Swapping side chains on a minibinder against adenylate kinase

The target is a metazoan adenylate kinase.

Target sequence: MSKPVIFVIGGPGSGKGTQCERIVQKYGFTHLSTGDLLREEVTSGSERGKRLNEIMQSGKLVPLEEVLVLLKNAIEKSGSSKGFLIDGYPREVEQAIRFEKEVAPCTFLLYFDVSDAIMIERLLNRGKTSGRVDDNEETIKKRLATFHEHTTPILNHYGSKVKKIPAERSVDEIFEDVCKCIDEVVGN

Starting binder sequence: SEEELARQIVQVLKQFYYFMSPEEFFDFLDELKELAKDSDDPVWKVLYKILSDEDLYDALMEEIRSQ

Computed backbone of the complex, before any changes:
């Protein structure tokens, strides 16, 4: 039986991180964040610091293949995992197609559905506590527009494989629906 | 040249922003700045300058937000 591979999509402020943590704890899945993988690749240890130096000196773009290789390697190294949550990938349809061709088929896609108004509110509150420059409403609206522009084609591509989870609810209520989706594929 | 190296560094940072949430990206920049702080390497010295100089940092943010 192949292990479930679930793409996780949610806009900034959607609460997907909290849900991923709960899934890991309950089901023994592995949460693979592309941001974390890239950060670790380029910042840890003297050997990886050398890789960052090489990338910067060359001026070459980090190829899409490099992100895909990091994901593939992480999945292969997690032999005891009961499933995988892929967070931050895909960000475009071609990325999804490449992942399924080169790594593993997508079992389903979890989409945490929060209105723009609520996401803006949550992000403005986060910005006030973080002190980061991306905390004004205009900047947040641009991030949400970009998120929708890239996300809508992905959702259309997957169609019935998309599990839309209303996420303007309590963490527990959201998790109950998440569990229903995962229970359908676990142990089958 | 230092200017050419700075442009190369900015291009690499734009790629990392593409694959990270904004919170992850700013944490990454903080980590890079710490790693670069005492480096003798010319690449890391330029990176530190970009992340420490107010005008250069603002220019970086403009580049990031325009994509």
């Amino acid at each position: 039986m192949s292990k479930p591979v679930i793409f996780v999509i949610g806009g900034p402020g959607s609460g997907k991180g909290t849900q991923c943590e709960r899934i890991v704890q309950k089901y023994g899945f592995t949460h693979l964040s592309t941001g974390d993988l890239l950060r670790e690749e380029v910042t840890s240890g003297s050997e990886r610091g050398k890789r960052l130096n090489e990338i910067m000196q060359s001026g070459k773009l980090v190829p899409l293949e490099e992100v895909l290789v990091l994901l593939k390697n992480a999945i292969e190294k997690s032999g005891s995992s009961k499933g995988f949550l892929i967070d931050g990938y895909p960000r475009e349809v071609e990325q999804a197609i490449r992942f399924e061709k080169e790594v593993a088929p997508c079992t389903f896609l979890l989409y945490f559905d929060v209105s723009d108004a609520i996401m803006i509110e949550r992000l403005l509150n986060r910005g006030k506590t973080s002190g980061r420059v991306d905390d004004n409403e205009e900047t947040i609206k641009k991030r949400l527009a970009t998120f929708h522009e890239h996300t809508t084609p992905i959702l259309n591509h997957y169609g019935s494989k998309v599990k839309k989870i209303p996420a303007e609810r309590s963490v527990d209520e959201i998790f109950e629906d998440v569990c229903k989706c995962i229970d359908e594929v676990v142990g089958n | 040249s230092e200017e050419e190296l700075a442009r190369q560094i900015v291009q690499v940072l734009k790629q990392f922003y593409y694959f990270m949430s904004p919170e992850e990206f700013f944490d990454f920049l903080d980590e890079l700045k710490e790693l670069a702080k005492d480096s003798d390497d010319p690449v890391w010295k330029v990176l530190y300058k970009i992340l420490s100089d107010e005008d250069l940092y603002d220019a970086l943010m403009e580049e990031i937000r325009s994509q």

All structures and binding changes here come from a model's predictions, not from laboratory measurements.

Trial 1 makes the swap F19I, which scores below the starting design. In the binder's first helix, Phe19 rests against the target's Leu38, Leu64 and Val67, and its backbone hydrogen-bonds to target Thr34. With isoleucine, the binder cannot be placed reliably. A shorter, branched side chain probably fills this hydrophobic patch less well than a ring. The starting design remains the incumbent, the best design so far.

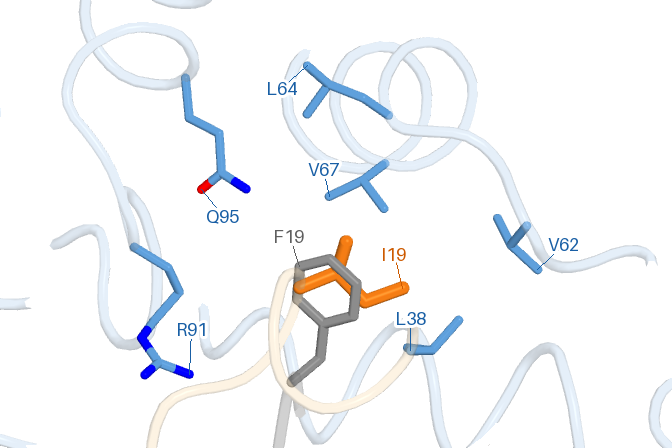
F19I, with the old side chain in gray, the new one in orange, and target Leu38, Val62, Leu64, Val67, Arg91 and Gln95 in blue. In every panel, a dashed line is a polar contact in that particular model; the text follows the consensus of the predictions, so the two can differ.

Trial 2 pairs F19Q with F28R and is predicted to impair binding. Besides giving up the ring at position 19, the binder loses Phe28, which lies against target Arg39, Val42 and Thr43. No trustworthy pose emerges. Either polar replacement could cost nonpolar packing, and neither is kept.

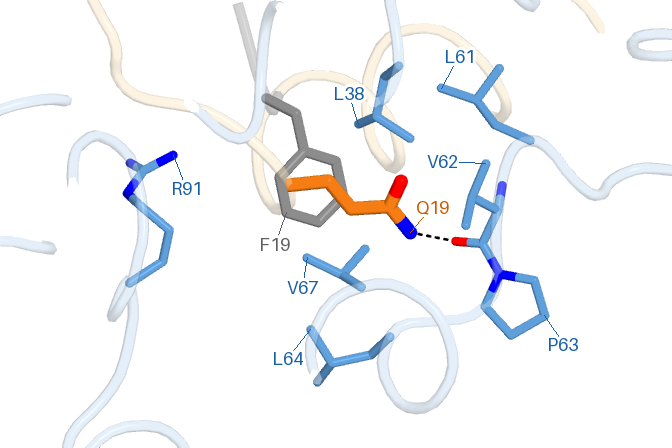
F19Q among target residues including Leu38, Leu64, Val67 and Arg91.

Trial 3 combines F16Y, F19W and D27K, and the modelled interface improves. Binder Trp19 keeps the contacts of phenylalanine and extends to target Tyr89, Arg91 and Gln95. Binder Tyr16 adds target Val62 to Leu38 and Val42. Where Asp27 hardly met the target, Lys27 lies against target Arg39 despite their shared positive charge. Broader aromatic packing is a plausible cause, though no single swap can take the credit. All three enter the incumbent.

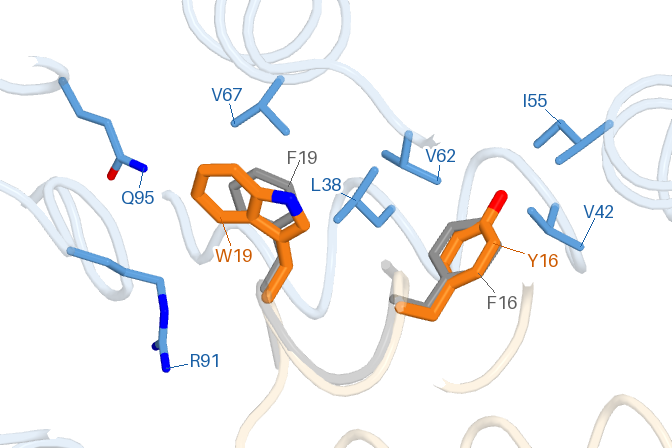
F19W and F16Y with target Leu38, Val42, Ile55, Val62, Val67, Arg91 and Gln95.

Trial 4, F28E alone, brings a large predicted loss. The ring of Phe28, in the binder's second helix, covers target Arg39, Val42 and Thr43, whereas the glutamate variant has no dependable placement. Glutamate could in principle pair with arginine, but the result suggests that this surface is better served by broad nonpolar contact. Phe28 stays.

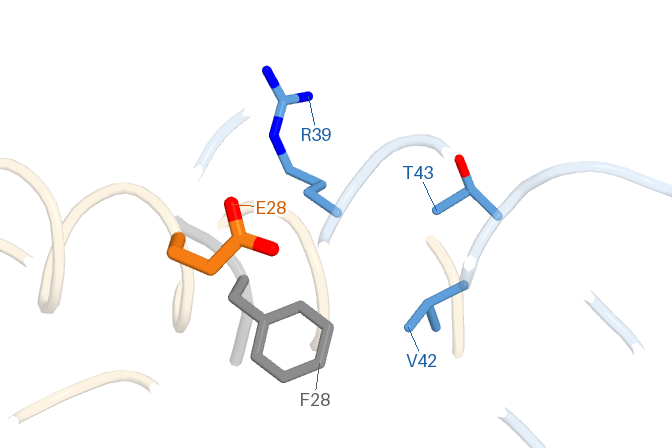
F28E beside target Arg39, Val42 and Thr43.

In trial 5, E24R with L32R scores far below the incumbent. Binder Glu24 hydrogen-bonds to target Ser33 and touches Gly35, close to the like-charged Asp36, while binder Leu32 only grazes the target. Reversing the charge at position 24 might seem helpful, but the model cannot settle on a complex, so there are no new contacts to show which arginine is at fault.

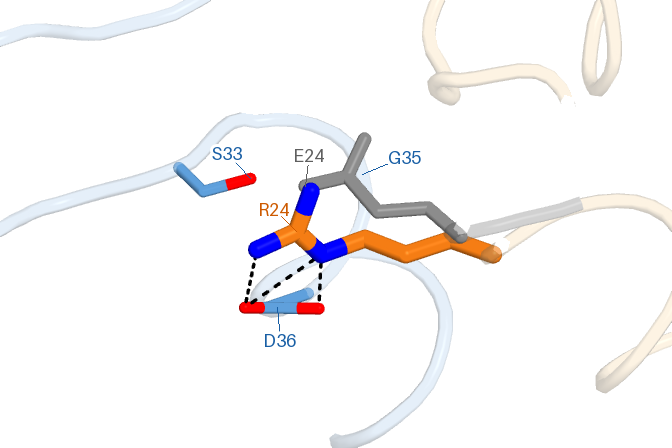
E24R next to target Ser33, Gly35 and Asp36.

Trial 6 introduces Y16N and P22I, and the variant is predicted to bind more weakly. Binder Tyr16 spans target Leu38, Val42 and Val62, but Asn16 scarcely reaches Leu38. Binder Ile22 meets target Arg143 as proline does. The missing ring is therefore the likelier cause, although the paired swaps leave that unproven.

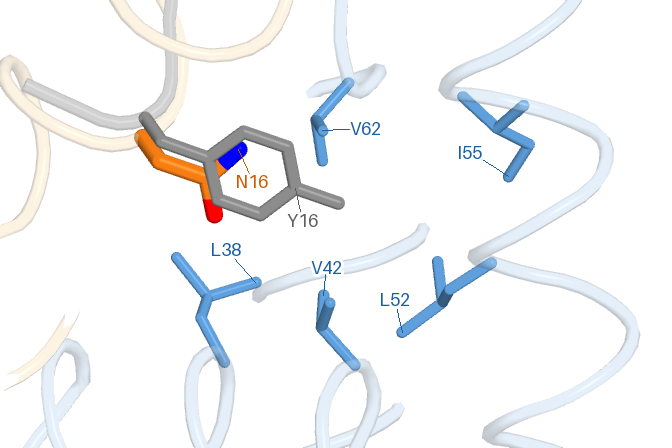
Y16N with target Leu38, Val42, Leu52, Ile55 and Val62.

With Y18Q and K27Q in trial 7, the modelled interface deteriorates. Binder Tyr18 leans on target Arg91 and hydrogen-bonds to Glu92 and Gln95, whereas Gln18 retains only the backbone hydrogen bond to Arg91. Binder Gln27 removes a like-charge pairing with target Arg39 but also most of the contact. The lost interactions seem to outweigh any electrostatic relief, and the incumbent stands.

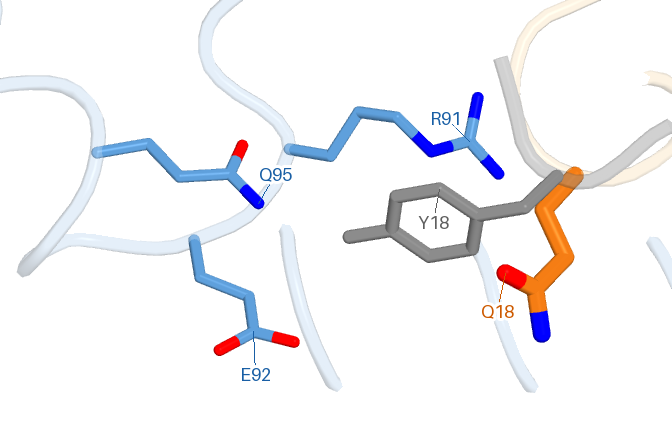
Y18Q alongside target Arg91, Glu92 and Gln95.

Trial 8 tests E24I with L32E and yields a predicted loss. Binder Ile24 touches target Gly35 and Arg39 and avoids the repulsion from Asp36, but it cannot make glutamate's hydrogen bond to Ser33. Binder Glu32 gains a salt bridge to target Arg48, where leucine had only marginal contacts. That bridge may not repay the loss of a hydrogen bond and a hydrophobic side chain. Both swaps are dropped.

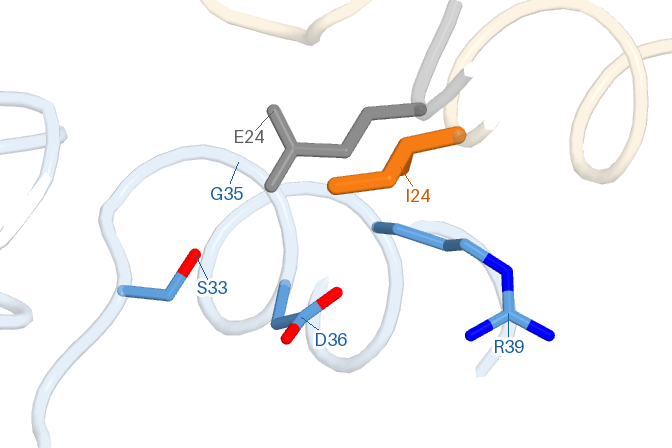
E24I near target Ser33, Gly35, Asp36 and Arg39.

Trial 9, D41N plus V43F, is predicted to improve binding. In the binder's third helix, Val43 touches target Met56, and the larger Phe43 reaches Gln57 as well. In the preceding loop, Asn41 gives up aspartate's hydrogen bond to target Asn53. Nearby contacts rearrange, with binder Tyr16 gaining target Met56 as binder Ile9 loses it. Better coverage around that methionine may explain the result, and both swaps are carried forward.

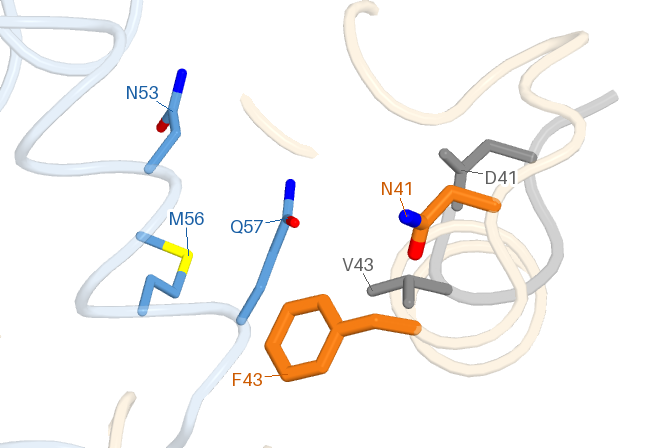
V43F and D41N with target Asn53, Met56 and Gln57.

Trial 10 makes the swaps F26A and K27Y, and the modelled interface deteriorates sharply. Binder Phe26 sits against Val133 in a target loop, which alanine can only brush. Binder Tyr27 keeps the contact with target Arg39 without lysine's positive charge. Suspicion thus falls mainly on the loss of Phe26, though neither swap is tested alone.

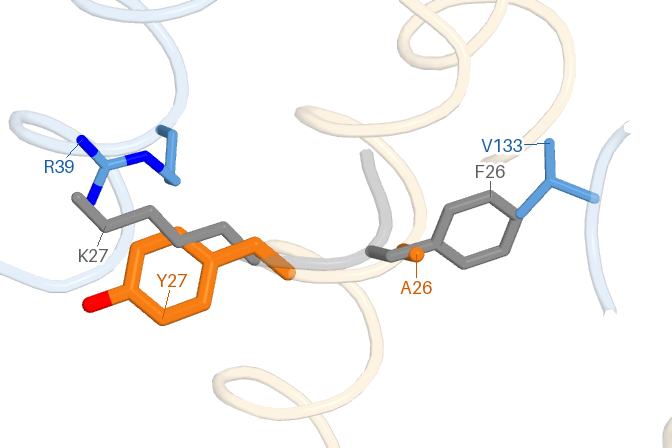
F26A and K27Y with target Arg39 and Val133.

Trial 11 couples V12I with E24N and is predicted to bind far more weakly. In the incumbent, Val12 fits against target Met56 and Gly59, and Glu24 reaches target Ser33, Gly35 and Asp36. Isoleucine may be too bulky or asparagine too short, but the variant's placement is too uncertain for contacts to decide the matter.

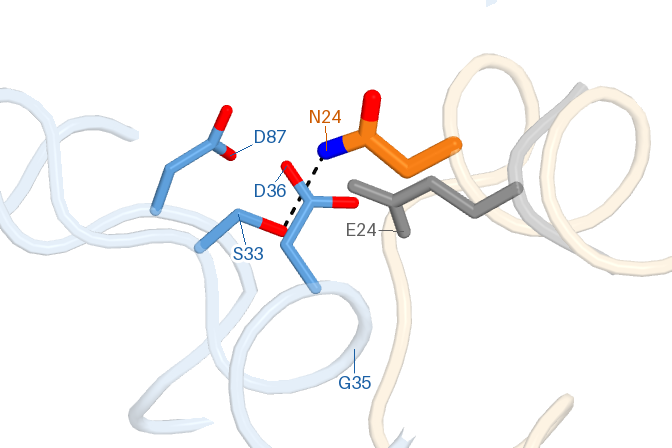
E24N with target Ser33, Gly35, Asp36 and Asp87.

In trial 12, L32E and L35R together score below the incumbent. Binder Glu32 forms a salt bridge with target Arg39, but Arg35 puts a positive charge near that same arginine, in place of Leu35's packing against target Thr43. The pose shifts, and binder Tyr16 loses target Val42 and Val62. As in trial 8, a new salt bridge is not enough, perhaps because packing suffers elsewhere.

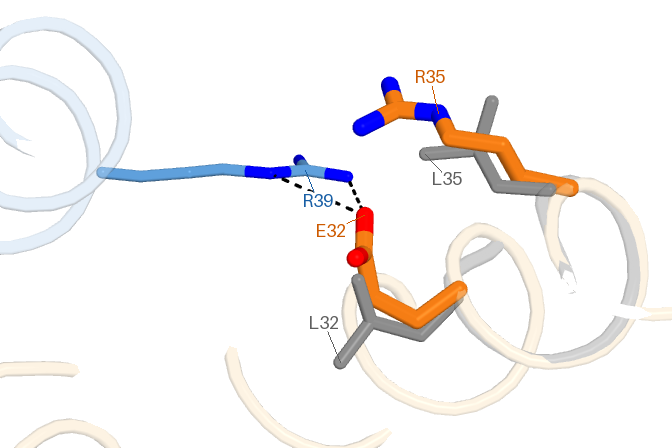
L35R and L32E near target Arg39, with the old binder laid onto the new pose.

Trial 13 is the single swap W19Y, predicted to impair binding severely. Binder Tyr19 still touches target Thr34, Leu38 and Val67 and makes a hydrogen bond to Gln95, but it lacks tryptophan's contacts with Leu64, Tyr89 and Arg91. Binder Tyr18 also loses its own bond to Gln95. An aromatic ring alone appears insufficient to match the broad double ring of tryptophan, so Trp19 remains.

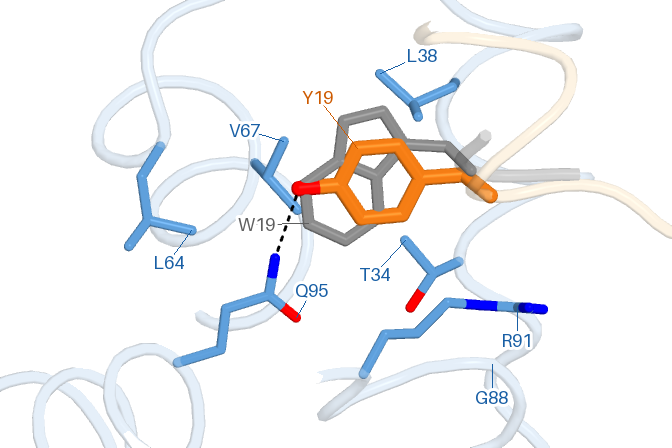
W19Y among target Thr34, Leu38, Leu64, Val67, Gly88, Arg91 and Gln95.

Trial 14 is the single swap P22D, which scores above the incumbent. At the start of the binder's second helix, Pro22 simply rests against target Arg143, whereas Asp22 forms a salt bridge with it. That pairing likely outweighs the nearby negative charge of target Asp135 and the loss of binder Tyr17's hydrogen bond to Arg143. Aspartate also tends to suit the first turn of a helix. Asp22 joins the incumbent.

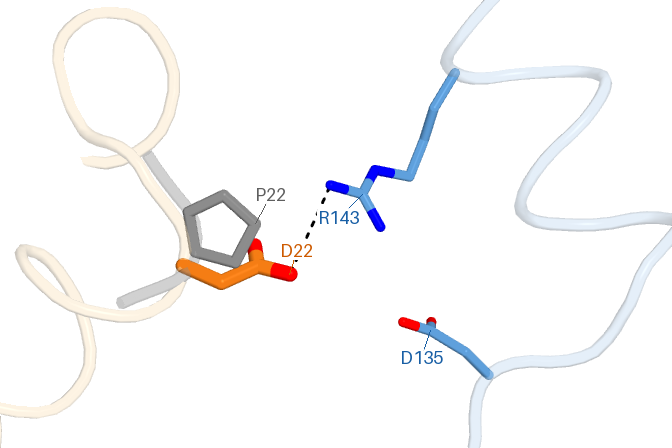
P22D with target Asp135 and Arg143.

Trial 15 brings together Q11L, V12I and D30E, for a large predicted loss. Binder Leu11 picks up target Gly59, but binder Gln8 loses it, and Ile12 holds neither of valine's contacts with target Met56 and Gly59. Binder Asp30's salt bridge to target Arg132 also disappears, leaving Glu30 just skimming target Ser130. Both designs containing V12I have fared badly, which hints at a preference for valine without isolating it.

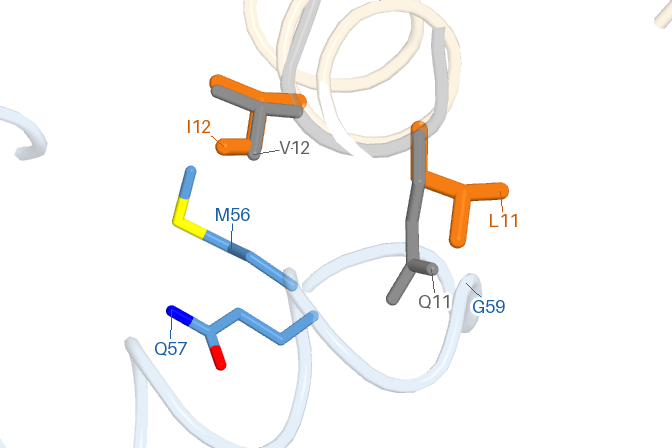
V12I and Q11L by target Met56, Gln57 and Gly59, with the old binder laid onto the new pose.

After D30H in trial 16, the design is predicted to bind more weakly. Binder Asp30 pairs with target Arg132, while the mostly neutral histidine finds no lasting partner. Because this swap comes alone, it is more direct evidence that the salt bridge contributes. Asp30 is retained.

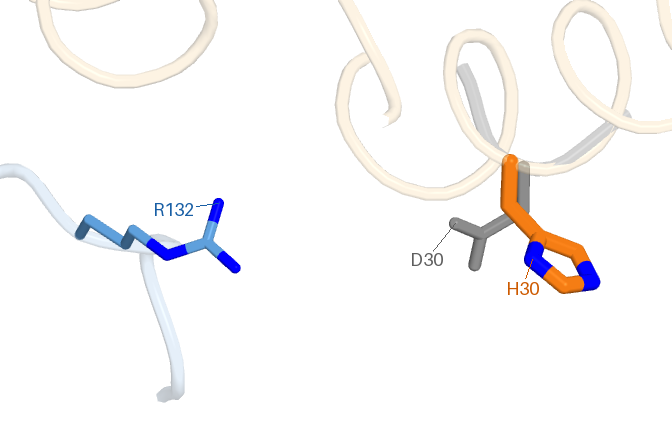
D30H beside target Arg132.

Trial 17 joins Q15S with E24Q, and the design is predicted to bind more tightly. Binder Ser15 packs less extensively than glutamine but preserves the contact with target Leu61 and the hydrogen bond to the backbone of Val62. Binder Gln24 keeps the bond to target Ser33 and adds one to Asp36, whose charge matched glutamate's. Unlike the arginine, isoleucine and asparagine tried here, glutamine keeps glutamate's length and shape while offering a neutral hydrogen-bond donor. This may account for the gain, though Ser15 could contribute. Both swaps are kept.

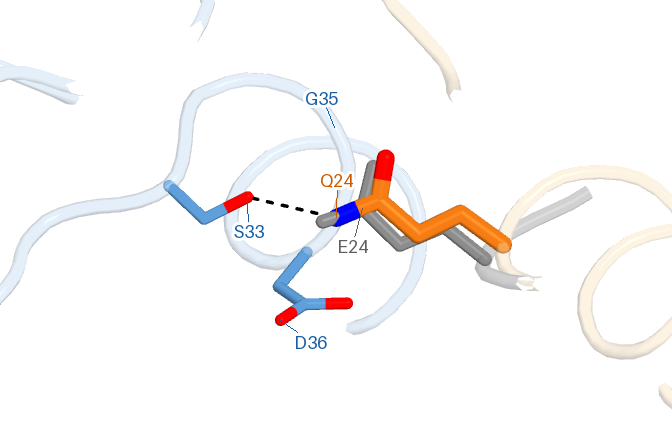
E24Q with target Ser33, Gly35 and Asp36.

The design from trial 17 is the best overall. It carries Q15S, F16Y, F19W, P22D, E24Q, D27K, D41N and V43F, scores far above the starting design, and has a confidently predicted interface.

Final binder sequence: SEEELARQIVQVLKSYYYWMSDEQFFKFLDELKELAKDSDNPFWKVLYKILSDEDLYDALMEEIRSQ

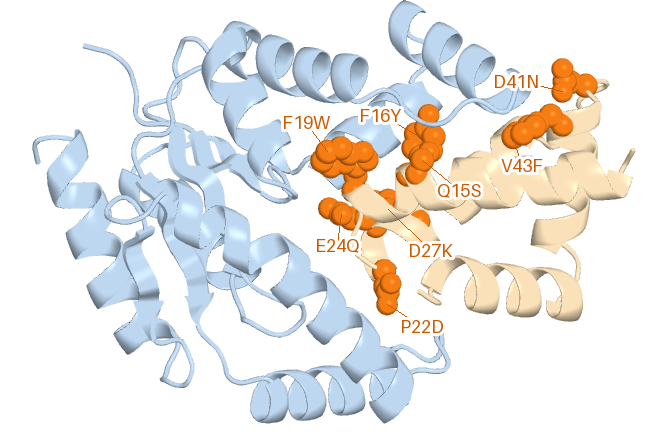
The whole final complex, with the target in pale blue, the binder in pale orange and side chains that differ from the start as orange spheres.

Against this target, the predictions favor a binder built around large aromatic side chains. The clearest cases are tryptophan at position 19, spanning the target's Leu38, Leu64, Val67 and Tyr89, and phenylalanine at 28, against target Arg39 and Val42. Combined swaps give less direct support to Tyr16 over target Leu38 and Val62, Tyr18 by target Arg91, Glu92 and Gln95, Phe26 on target Val133, and Phe43 on target Met56 and Gln57. A compact valine at binder position 12 seems to suit target Met56 and Gly59.

Around this packing, the predictions favor closely matched polar groups: aspartates at binder positions 22 and 30 for target Arg143 and Arg132, and probably glutamine at 24 for target Ser33 and Asp36. Serine at 15 is enough to hold the hydrogen bond to the backbone of target Val62.

The predictions argue against shrinking the aromatic side chains or replacing them with polar or charged ones, and against giving up Asp30. More tentatively, they disfavor isoleucine at position 12 and charges in place of binder Leu32 and Leu35, even where a new salt bridge forms.